# Side-chain substitutions in a nanobody designed against a DUF4158 protein

The target is a DUF4158 domain-containing protein from Alphaproteobacteria.

Target sequence: MTELIPEEIETLRMVAGQVPRRTGVVQMICLMQLTAFGFCTPEEPPRLTPLGVEQLEASTGTVDFLSRRQS

Starting nanobody, numbered sequentially along the chain: EVQLVESGGGLVQPGGSLTLSCAASGFTSPINFLAWYRQAPGKKRELVAGVNAGITALYMDSVKGRFTISRDNAKNSVYLQMNSLRAEDTAVYYCAAVAPNPGGITEKYWGQGTLVTVSS

Computed backbone of the complex, before any changes:
């Protein structure tokens, strides 16, 4: 659907709880973009929206139904 | 019609400066996120700097202190001031924006790219 660079995909996975949280500047820039897309909520901690879940599946081929960060 | 048009690329000596411009037109809503990416020959496109609607600017470590991103909302434009240029900064630079299309669906828009060559 949307072509994301690897760092952007990793940030989606981070929000989904699939990988550990990181606080680097690259992740912060990526999070700004994902929030602007409507893939992530603006709250802290951010959560995936339904569009964000769809995008993560398209980018990685997996949706984690056991994740507490599903929206 | 929505467009992003980059300009300002060129040939420059190491240590030199360039200002890249990205003119946005046709957007009906505020642009929520703008960023510069670059792609060197044989390499993946990489993020360089980003700015949100609130004018918060963040930079990759490799360019921090040398590059400055800025917005001019009156001209609907974003700029990348590049100082102390090095050969490794040689790349095609792309502007990207995240904003709603006329149908209300948020999309990512790309400019055509502008080539920066840093060489003696």
């Amino acid at each position: 659907m949307t072509e994301l660079i690897p760092e952007e995909i990793e940030t989606l996975r981070m929000v989904a709880g699939q990988v550990p949280r990181r606080t680097g500047v690259v992740q912060m820039i990526c999070l700004m973009q994902l929030t602007a897309f409507g893939f992530c909520t603006p709250e802290e901690p951010p959560r995936l929206t339904p569009l964000g879940v769809e995008q993560l599946e398209a980018s990685t081929g997996t949706v984690d139904f056991l994740s507490r960060r599903q929206s | 019609e929505v467009q992003l048009v980059e300009s300002g690329g060129g040939l420059v000596q190491p240590g030199g400066s360039l200002t890249l411009s990205c003119a946005a037109s046709g957007f009906t809503s505020p642009i929520n996120f703008l960023a510069w990416y670059r792609q060197a020959p044989g390499k993946k496109r990489e993020l360089v700097a980003g700015v949100n609607a609130g004018i918060t600017a963040l930079y990759m470590d490799s360019v921090k202190g040398r590059f400055t991103i800025s917005r001019d909302n009156a001209k609907n434009s974003v700029y990348l001031q590049m100082n102390s240029l090095r050969a490794e900064d040689t790349a095609v630079y792309y502007c990207a924006a995240v904003a709603p299309n006329p149908g209300g669906i948020t999309e990512k828009y790309w400019g055509q790219g502008t080539l920066v060559t840093v060489s003696s």

Every statement about binding comes from a predicted interface, so structures and outcomes alike are computed rather than measured.

## Binder position 33 and the surrounding loops

The first candidate combines F33I in CDR1 with G50S in CDR2 and is predicted to destabilize the complex. In the starting design, binder Phe33 lies against target Ile29, Met32 and Gln33, while binder Gly50 grazes the first two. The variant cannot be placed reliably. Losing the ring or crowding its neighborhood could be responsible.

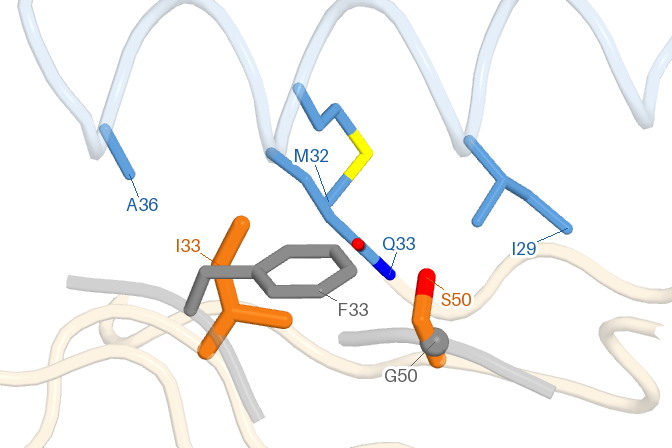
F33I and G50S near target Ile29, Met32 and Gln33, with old side chains in gray, new ones in orange and target residues in blue. Dashes in these pictures mark polar contacts in a single prediction; a bond that most other predictions lack is treated as absent in the text.

With F33Y, T106F and K108T, computed binding goes down. In CDR3, the original Thr106 and Lys108 both rest on target Phe37, and the lysine also forms a salt bridge with target Glu8 and a hydrogen bond with target Gln33. A short, neutral threonine probably cannot replace it, although no dependable pose is available to check this.

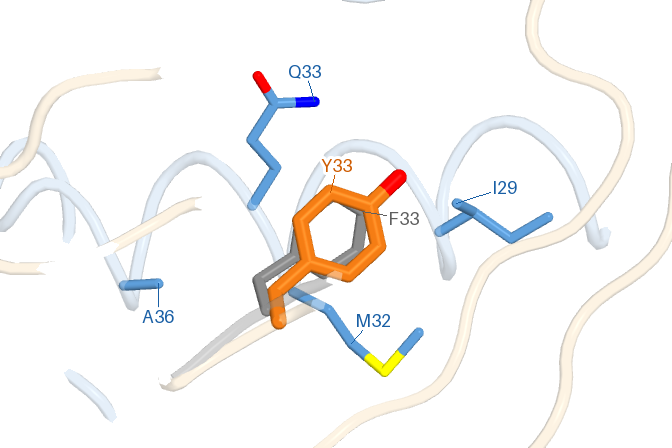
F33Y laid onto the earlier pose, beside target Ile29, Met32 and Gln33.

The pair F33D and N52Y is disfavored by the calculation. Both original binder residues contact target Met32, and the variant finds no convincing placement. A carboxylate at position 33 would be costly to bury beside methionine and isoleucine, but the larger residue at 52 in CDR2 may also contribute.

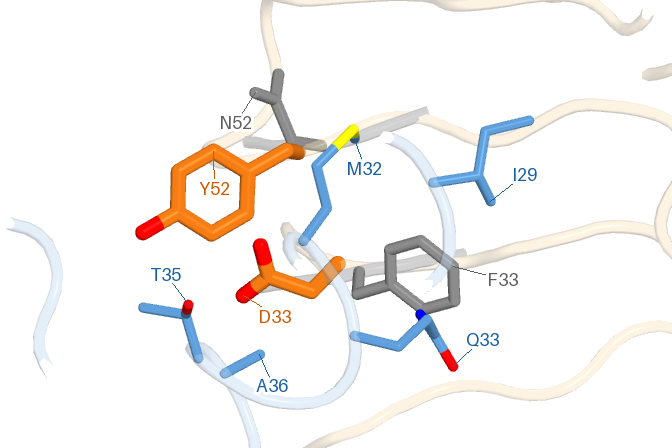
F33D and N52Y with target Ile29, Met32, Gln33 and Ala36.

For T56R with T106L, the predicted effect is negative. Binder Thr56 in CDR2 only brushes target Met32, while binder Thr106 meets target Phe37. Leucine would ordinarily suit an aromatic neighbor, but the new pose is uncertain and the contacts offer no explanation.

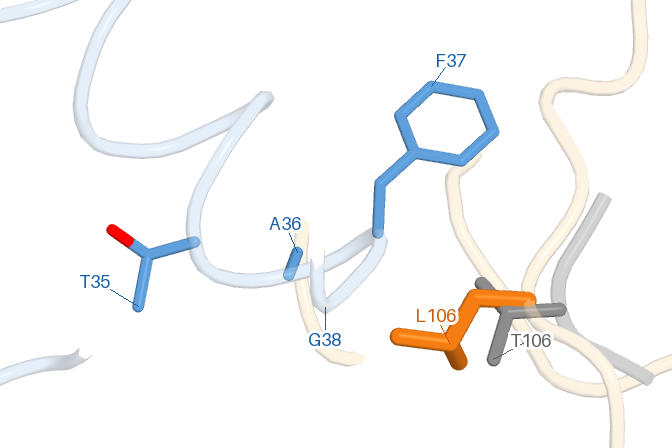
T106L laid onto the earlier pose, near target Ala36 and Phe37.

N52F together with V98E is predicted to destabilize the complex. Binder Asn52 sits on target Met32, and Val98 in CDR3 fits against target Gln33, Ala36 and Phe37. No reliable pose emerges. Glutamate plausibly suits that largely nonpolar patch poorly, though its effect cannot be separated from that of the phenylalanine.

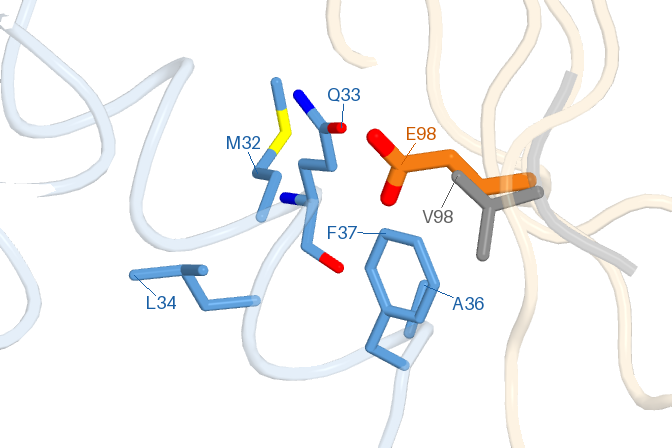
V98E laid onto the earlier pose, among target Gln33, Ala36 and Phe37.

F33K alone lowers computed binding. A flexible, charged chain replaces the ring that covers target Ile29, Met32 and Gln33, and the binder no longer docks with confidence. This single substitution shows that position 33 matters, probably because it buries nonpolar surface on the target helix.

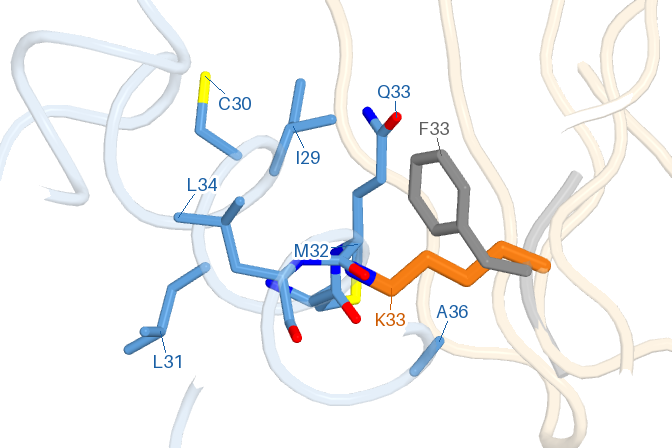
F33K laid onto the earlier pose, facing target Ile29, Met32 and Gln33.

F33Y alone leaves computed binding about the same. Binder Tyr33 retains the packing against target Met32 and Gln33, though not Ile29, which suggests that either aromatic ring serves here. It also points to the CDR3 substitutions as the likelier problem in the second candidate. The starting design remains the running best.

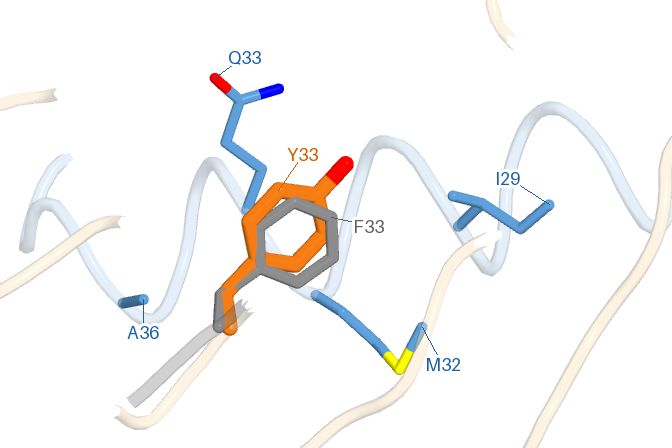
F33Y beside target Ile29, Met32, Gln33 and Ala36.

The combination of G50E, T56V and E107Q has a roughly neutral predicted effect and is not retained. The original binder residues only skim target Ile29, Met32 and Phe37. The variant adopts a different pose, in which binder Glu50 meets target Pro50 while binder Val56 and Gln107 have no steady partners. The tie therefore says little about whether the original pose tolerates these substitutions.

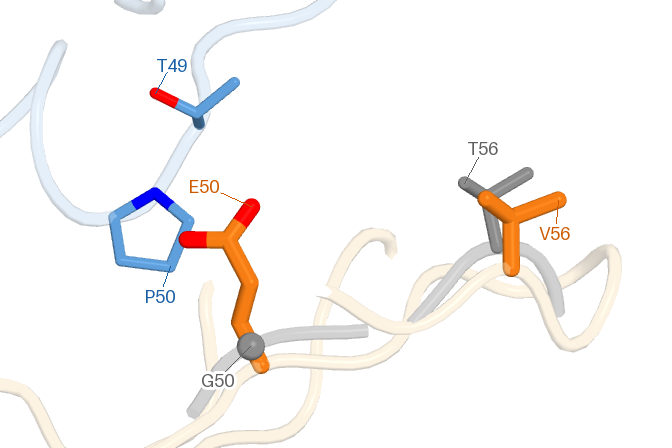
G50E and T56V near target Thr49 and Pro50, with the old binder laid onto the new pose.

F33L with T106R is disfavored by the calculation. The substitutions alter the ring on the target helix and the threonine on target Phe37, leaving no trustworthy pose. Leucine is hydrophobic but lacks a flat face, so the result fits an aromatic preference at binder position 33 without isolating it.

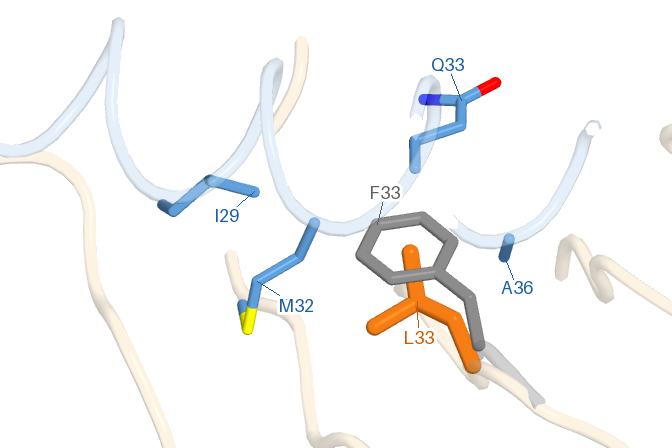
F33L laid onto the earlier pose, against target Ile29, Met32 and Gln33.

When F33L comes with Y59W and K108R, computed binding again goes down. Besides removing the Phe33 ring, this candidate enlarges binder Tyr59, at the margin of target Val25 and Ile29, and changes the salt-bridge partner of target Glu8. Its placement is unresolved, and no single substitution can be blamed.

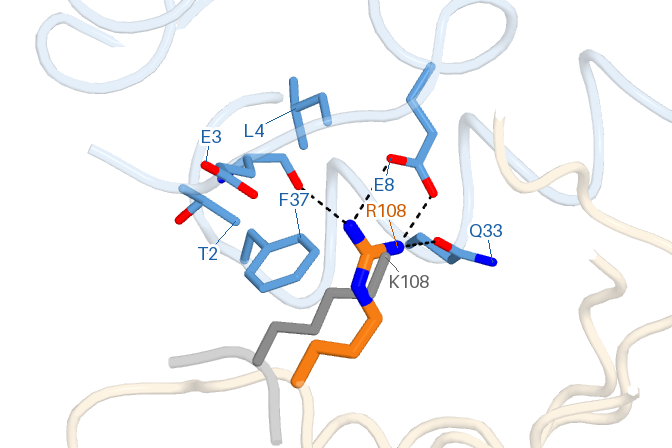
K108R with target Glu3, Glu8, Gln33 and Phe37.

## The CDR2 edge near target Ile29

L58Q with Y59E is predicted to stabilize the complex, and this candidate becomes the running best. Binder Leu58 contacts target Met28, Ile29 and Met32, and glutamine keeps the first two. Binder Glu59, like the tyrosine before it, only grazes target Val25 and Ile29. Nearby, framework Met60 gains packing against target Ile29. The benefit may come from a small settling of this more polar segment, but neither substitution is tested alone.

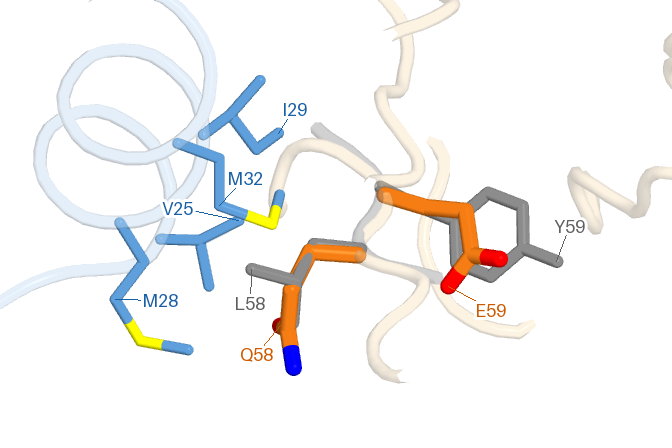
L58Q and Y59E beside target Val25, Met28, Ile29 and Met32.

## CDR3 near target Glu8 and Phe37

On this background, T106K makes no appreciable difference to computed binding and is not carried forward. The lysine preserves the contact with target Phe37 and adds a hydrogen bond to the backbone of target Ala36, while binder Gln58 picks up target Met32. The cost of desolvating and ordering a lysine may offset these additions.

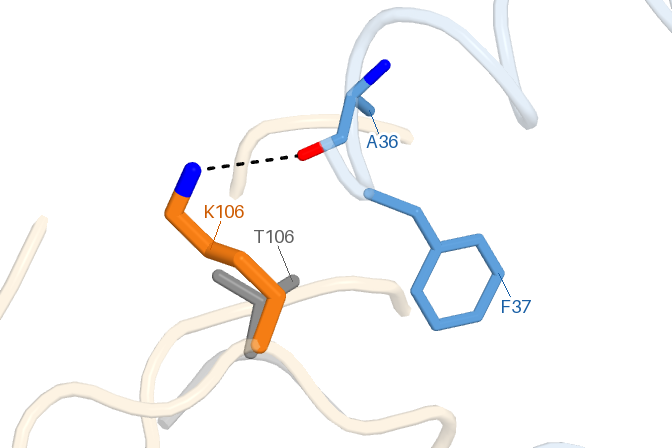
T106K next to target Ala36 and Phe37.

K108R alone is favored by the calculation and joins the running best. Arginine keeps the lysine's salt bridge to target Glu8, hydrogen bond to Gln33 and contact with Phe37. It also hydrogen-bonds to the backbone of target Glu3 and packs against Gln33. Its longer reach and broad guanidinium group probably let it serve more partners at once. Elsewhere, binder Asp61 gains contact with target Val25, and binder Phe33 loses target Ile29. The earlier setback involving K108R thus probably reflects the accompanying substitutions.

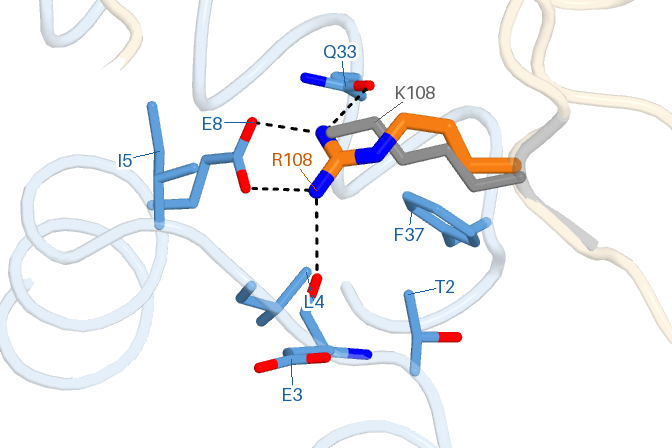
K108R among target Glu3, Glu8, Gln33 and Phe37.

For N32L, I105R and T106K together, the predicted effect is positive, and all three enter the running best. Position 32 in CDR1 still lies on target Ala36, binder position 106 still lies on target Phe37, and binder position 105 has no steady contact before or after. Leucine is a natural neighbor for alanine, and added positive charge could complement an acidic target. However, the unchanged contacts neither explain the gain nor identify its source.

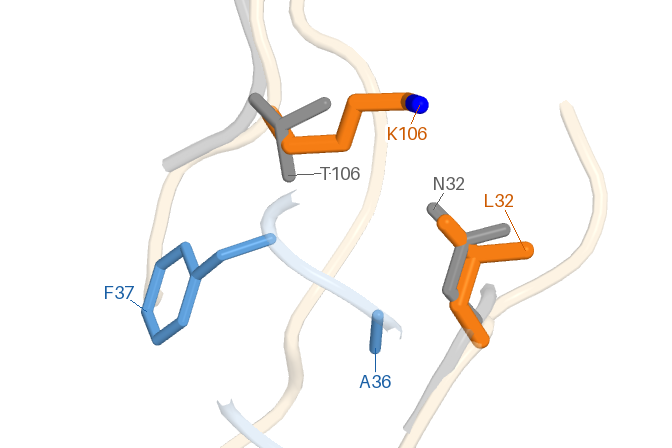
T106K and N32L with target Ala36 and Phe37.

K106P with R108K is predicted to destabilize the complex strongly. Binder Lys108 keeps the salt bridge to target Glu8 but gives up arginine's bond to the Glu3 backbone and its packing on Gln33, while binder Phe33 regains target Ile29. Binder Pro106 still touches target Phe37, so any harm from it may lie in a constrained loop backbone or the lost charge.

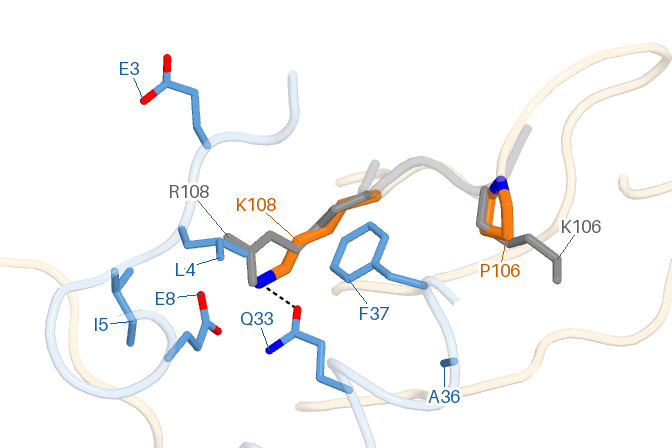
R108K and K106P near target Glu3, Glu8, Gln33 and Phe37.

## Loop contacts along the target helix

With Q58K, E59Y and G103D, computed binding drops sharply. The substituted sites look much as before: binder 58 meets target Met28, Ile29 and Met32, binder 59 stays marginal, and 103 in CDR3 has no steady partner. The losses appear elsewhere, as binder Leu32 leaves target Ala36 and binder Met60 leaves target Val26 and Ile29. The altered charges may loosen the fit at both ends of the helix, but their separate roles are unknown.

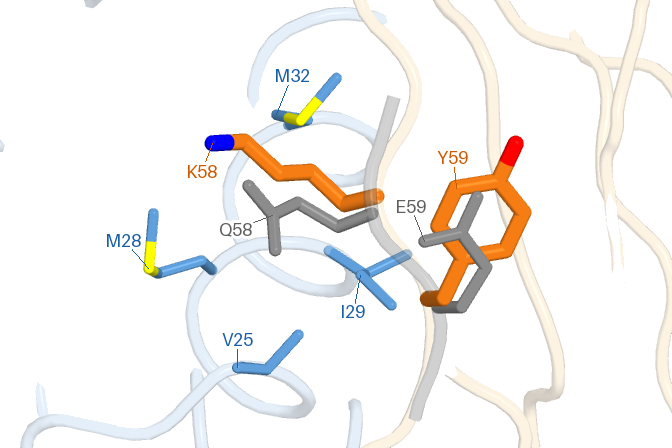
Q58K and E59Y beside target Val25, Met28, Ile29 and Met32.

The reversion R108K on its own is disfavored by the calculation. The bond to the target Glu3 backbone and the packing on target Gln33 disappear again, and the return of binder Phe33 to target Ile29 does not compensate. This supports a preference for arginine beyond its charge. The decline is smaller than when K106P accompanies it, which suggests that the proline carries its own cost.

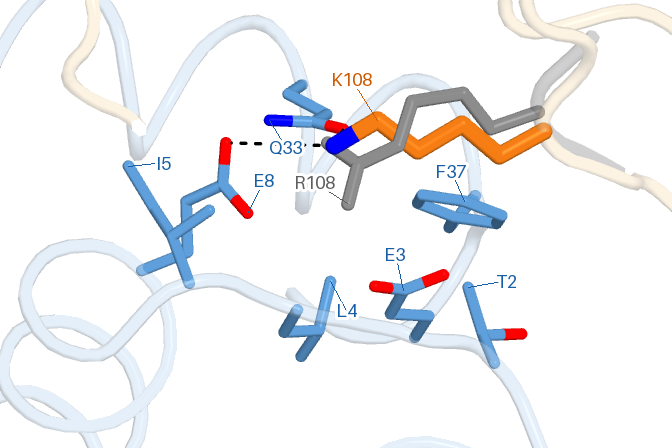
R108K with target Glu3, Glu8, Gln33 and Phe37.

G50V paired with K106Y has a strongly negative predicted effect. In the running best, binder Gly50 lies just within reach of target Ile29 and Met32, and binder Lys106 rests on target Phe37. The variant has no credible pose. A branched side chain may not fit where glycine sits, or tyrosine may disturb the CDR3 edge.

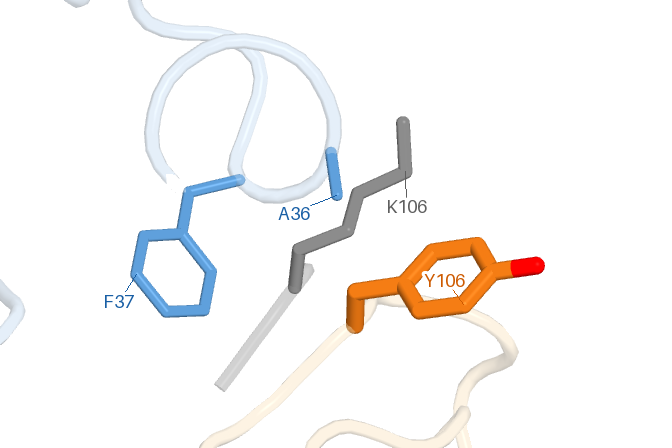
K106Y beside target Ala36 and Phe37.

L32D with N52P leaves computed binding essentially unchanged, so the running best stands. Binder Asp32 only skims the target Ala36 that leucine packs against, while binder Pro52 maintains asparagine's contact with target Met32. Binder Phe33 gains target Ile29 and Ala36, whereas binder Thr56, Gln58 and Arg108 lose packing on target Met32, Met28 and Gln33, respectively. These shifts may roughly cancel.

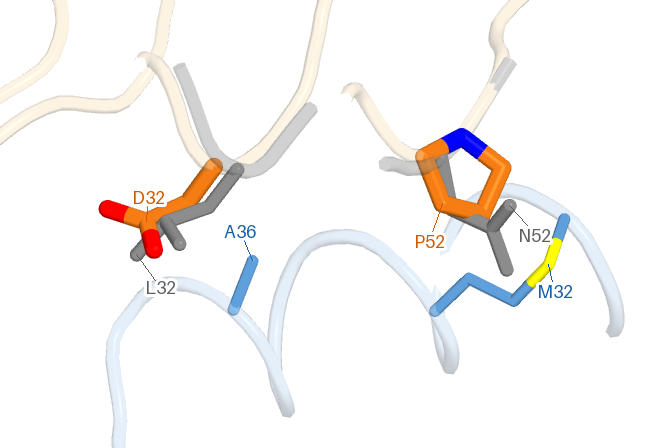
N52P and L32D with target Met32 and Ala36.

## The interface as a whole

The best design overall carries N32L, L58Q, Y59E, I105R, T106K and K108R. Its computed binding is far better than that of the starting nanobody, and its interface is predicted with confidence.

Final sequence: EVQLVESGGGLVQPGGSLTLSCAASGFTSPILFLAWYRQAPGKKRELVAGVNAGITAQEMDSVKGRFTISRDNAKNSVYLQMNSLRAEDTAVYYCAAVAPNPGGRKERYWGQGTLVTVSS

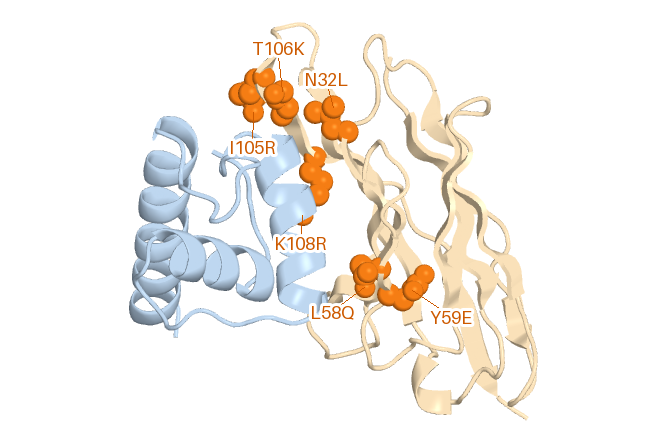
The whole final complex, with the target in pale blue, the binder in pale orange and side chains that differ from the start as orange spheres.

The predictions favor a binder that covers the target's helical face from Val26 to Phe37 while satisfying target Glu8 and Gln33. The clearest preferences are an aromatic ring at binder position 33, either phenylalanine or tyrosine, over target Met32 and Gln33, and arginine at binder position 108, which links target Glu3, Glu8, Gln33 and Phe37. Framework Tyr37 also hydrogen-bonds to target Glu8 and Gln33, and framework Leu47 and Met60 cover target Ile29, although none of the three is varied. Binder Val98 supplies a small nonpolar contact with target Ala36 and Phe37.

At the edges, the calculation favors binder Gln58 with Glu59, and Leu32 with Arg105 and Lys106, each as a group. Positions 32 and 52 appear to tolerate some change.

The predictions argue against lysine at binder position 33 and against returning position 108 to lysine. On weaker evidence, drawn from combined substitutions, they also disfavor other nonaromatic residues at 33, glutamate at 98, and proline or bulky hydrophobic and aromatic residues at 106.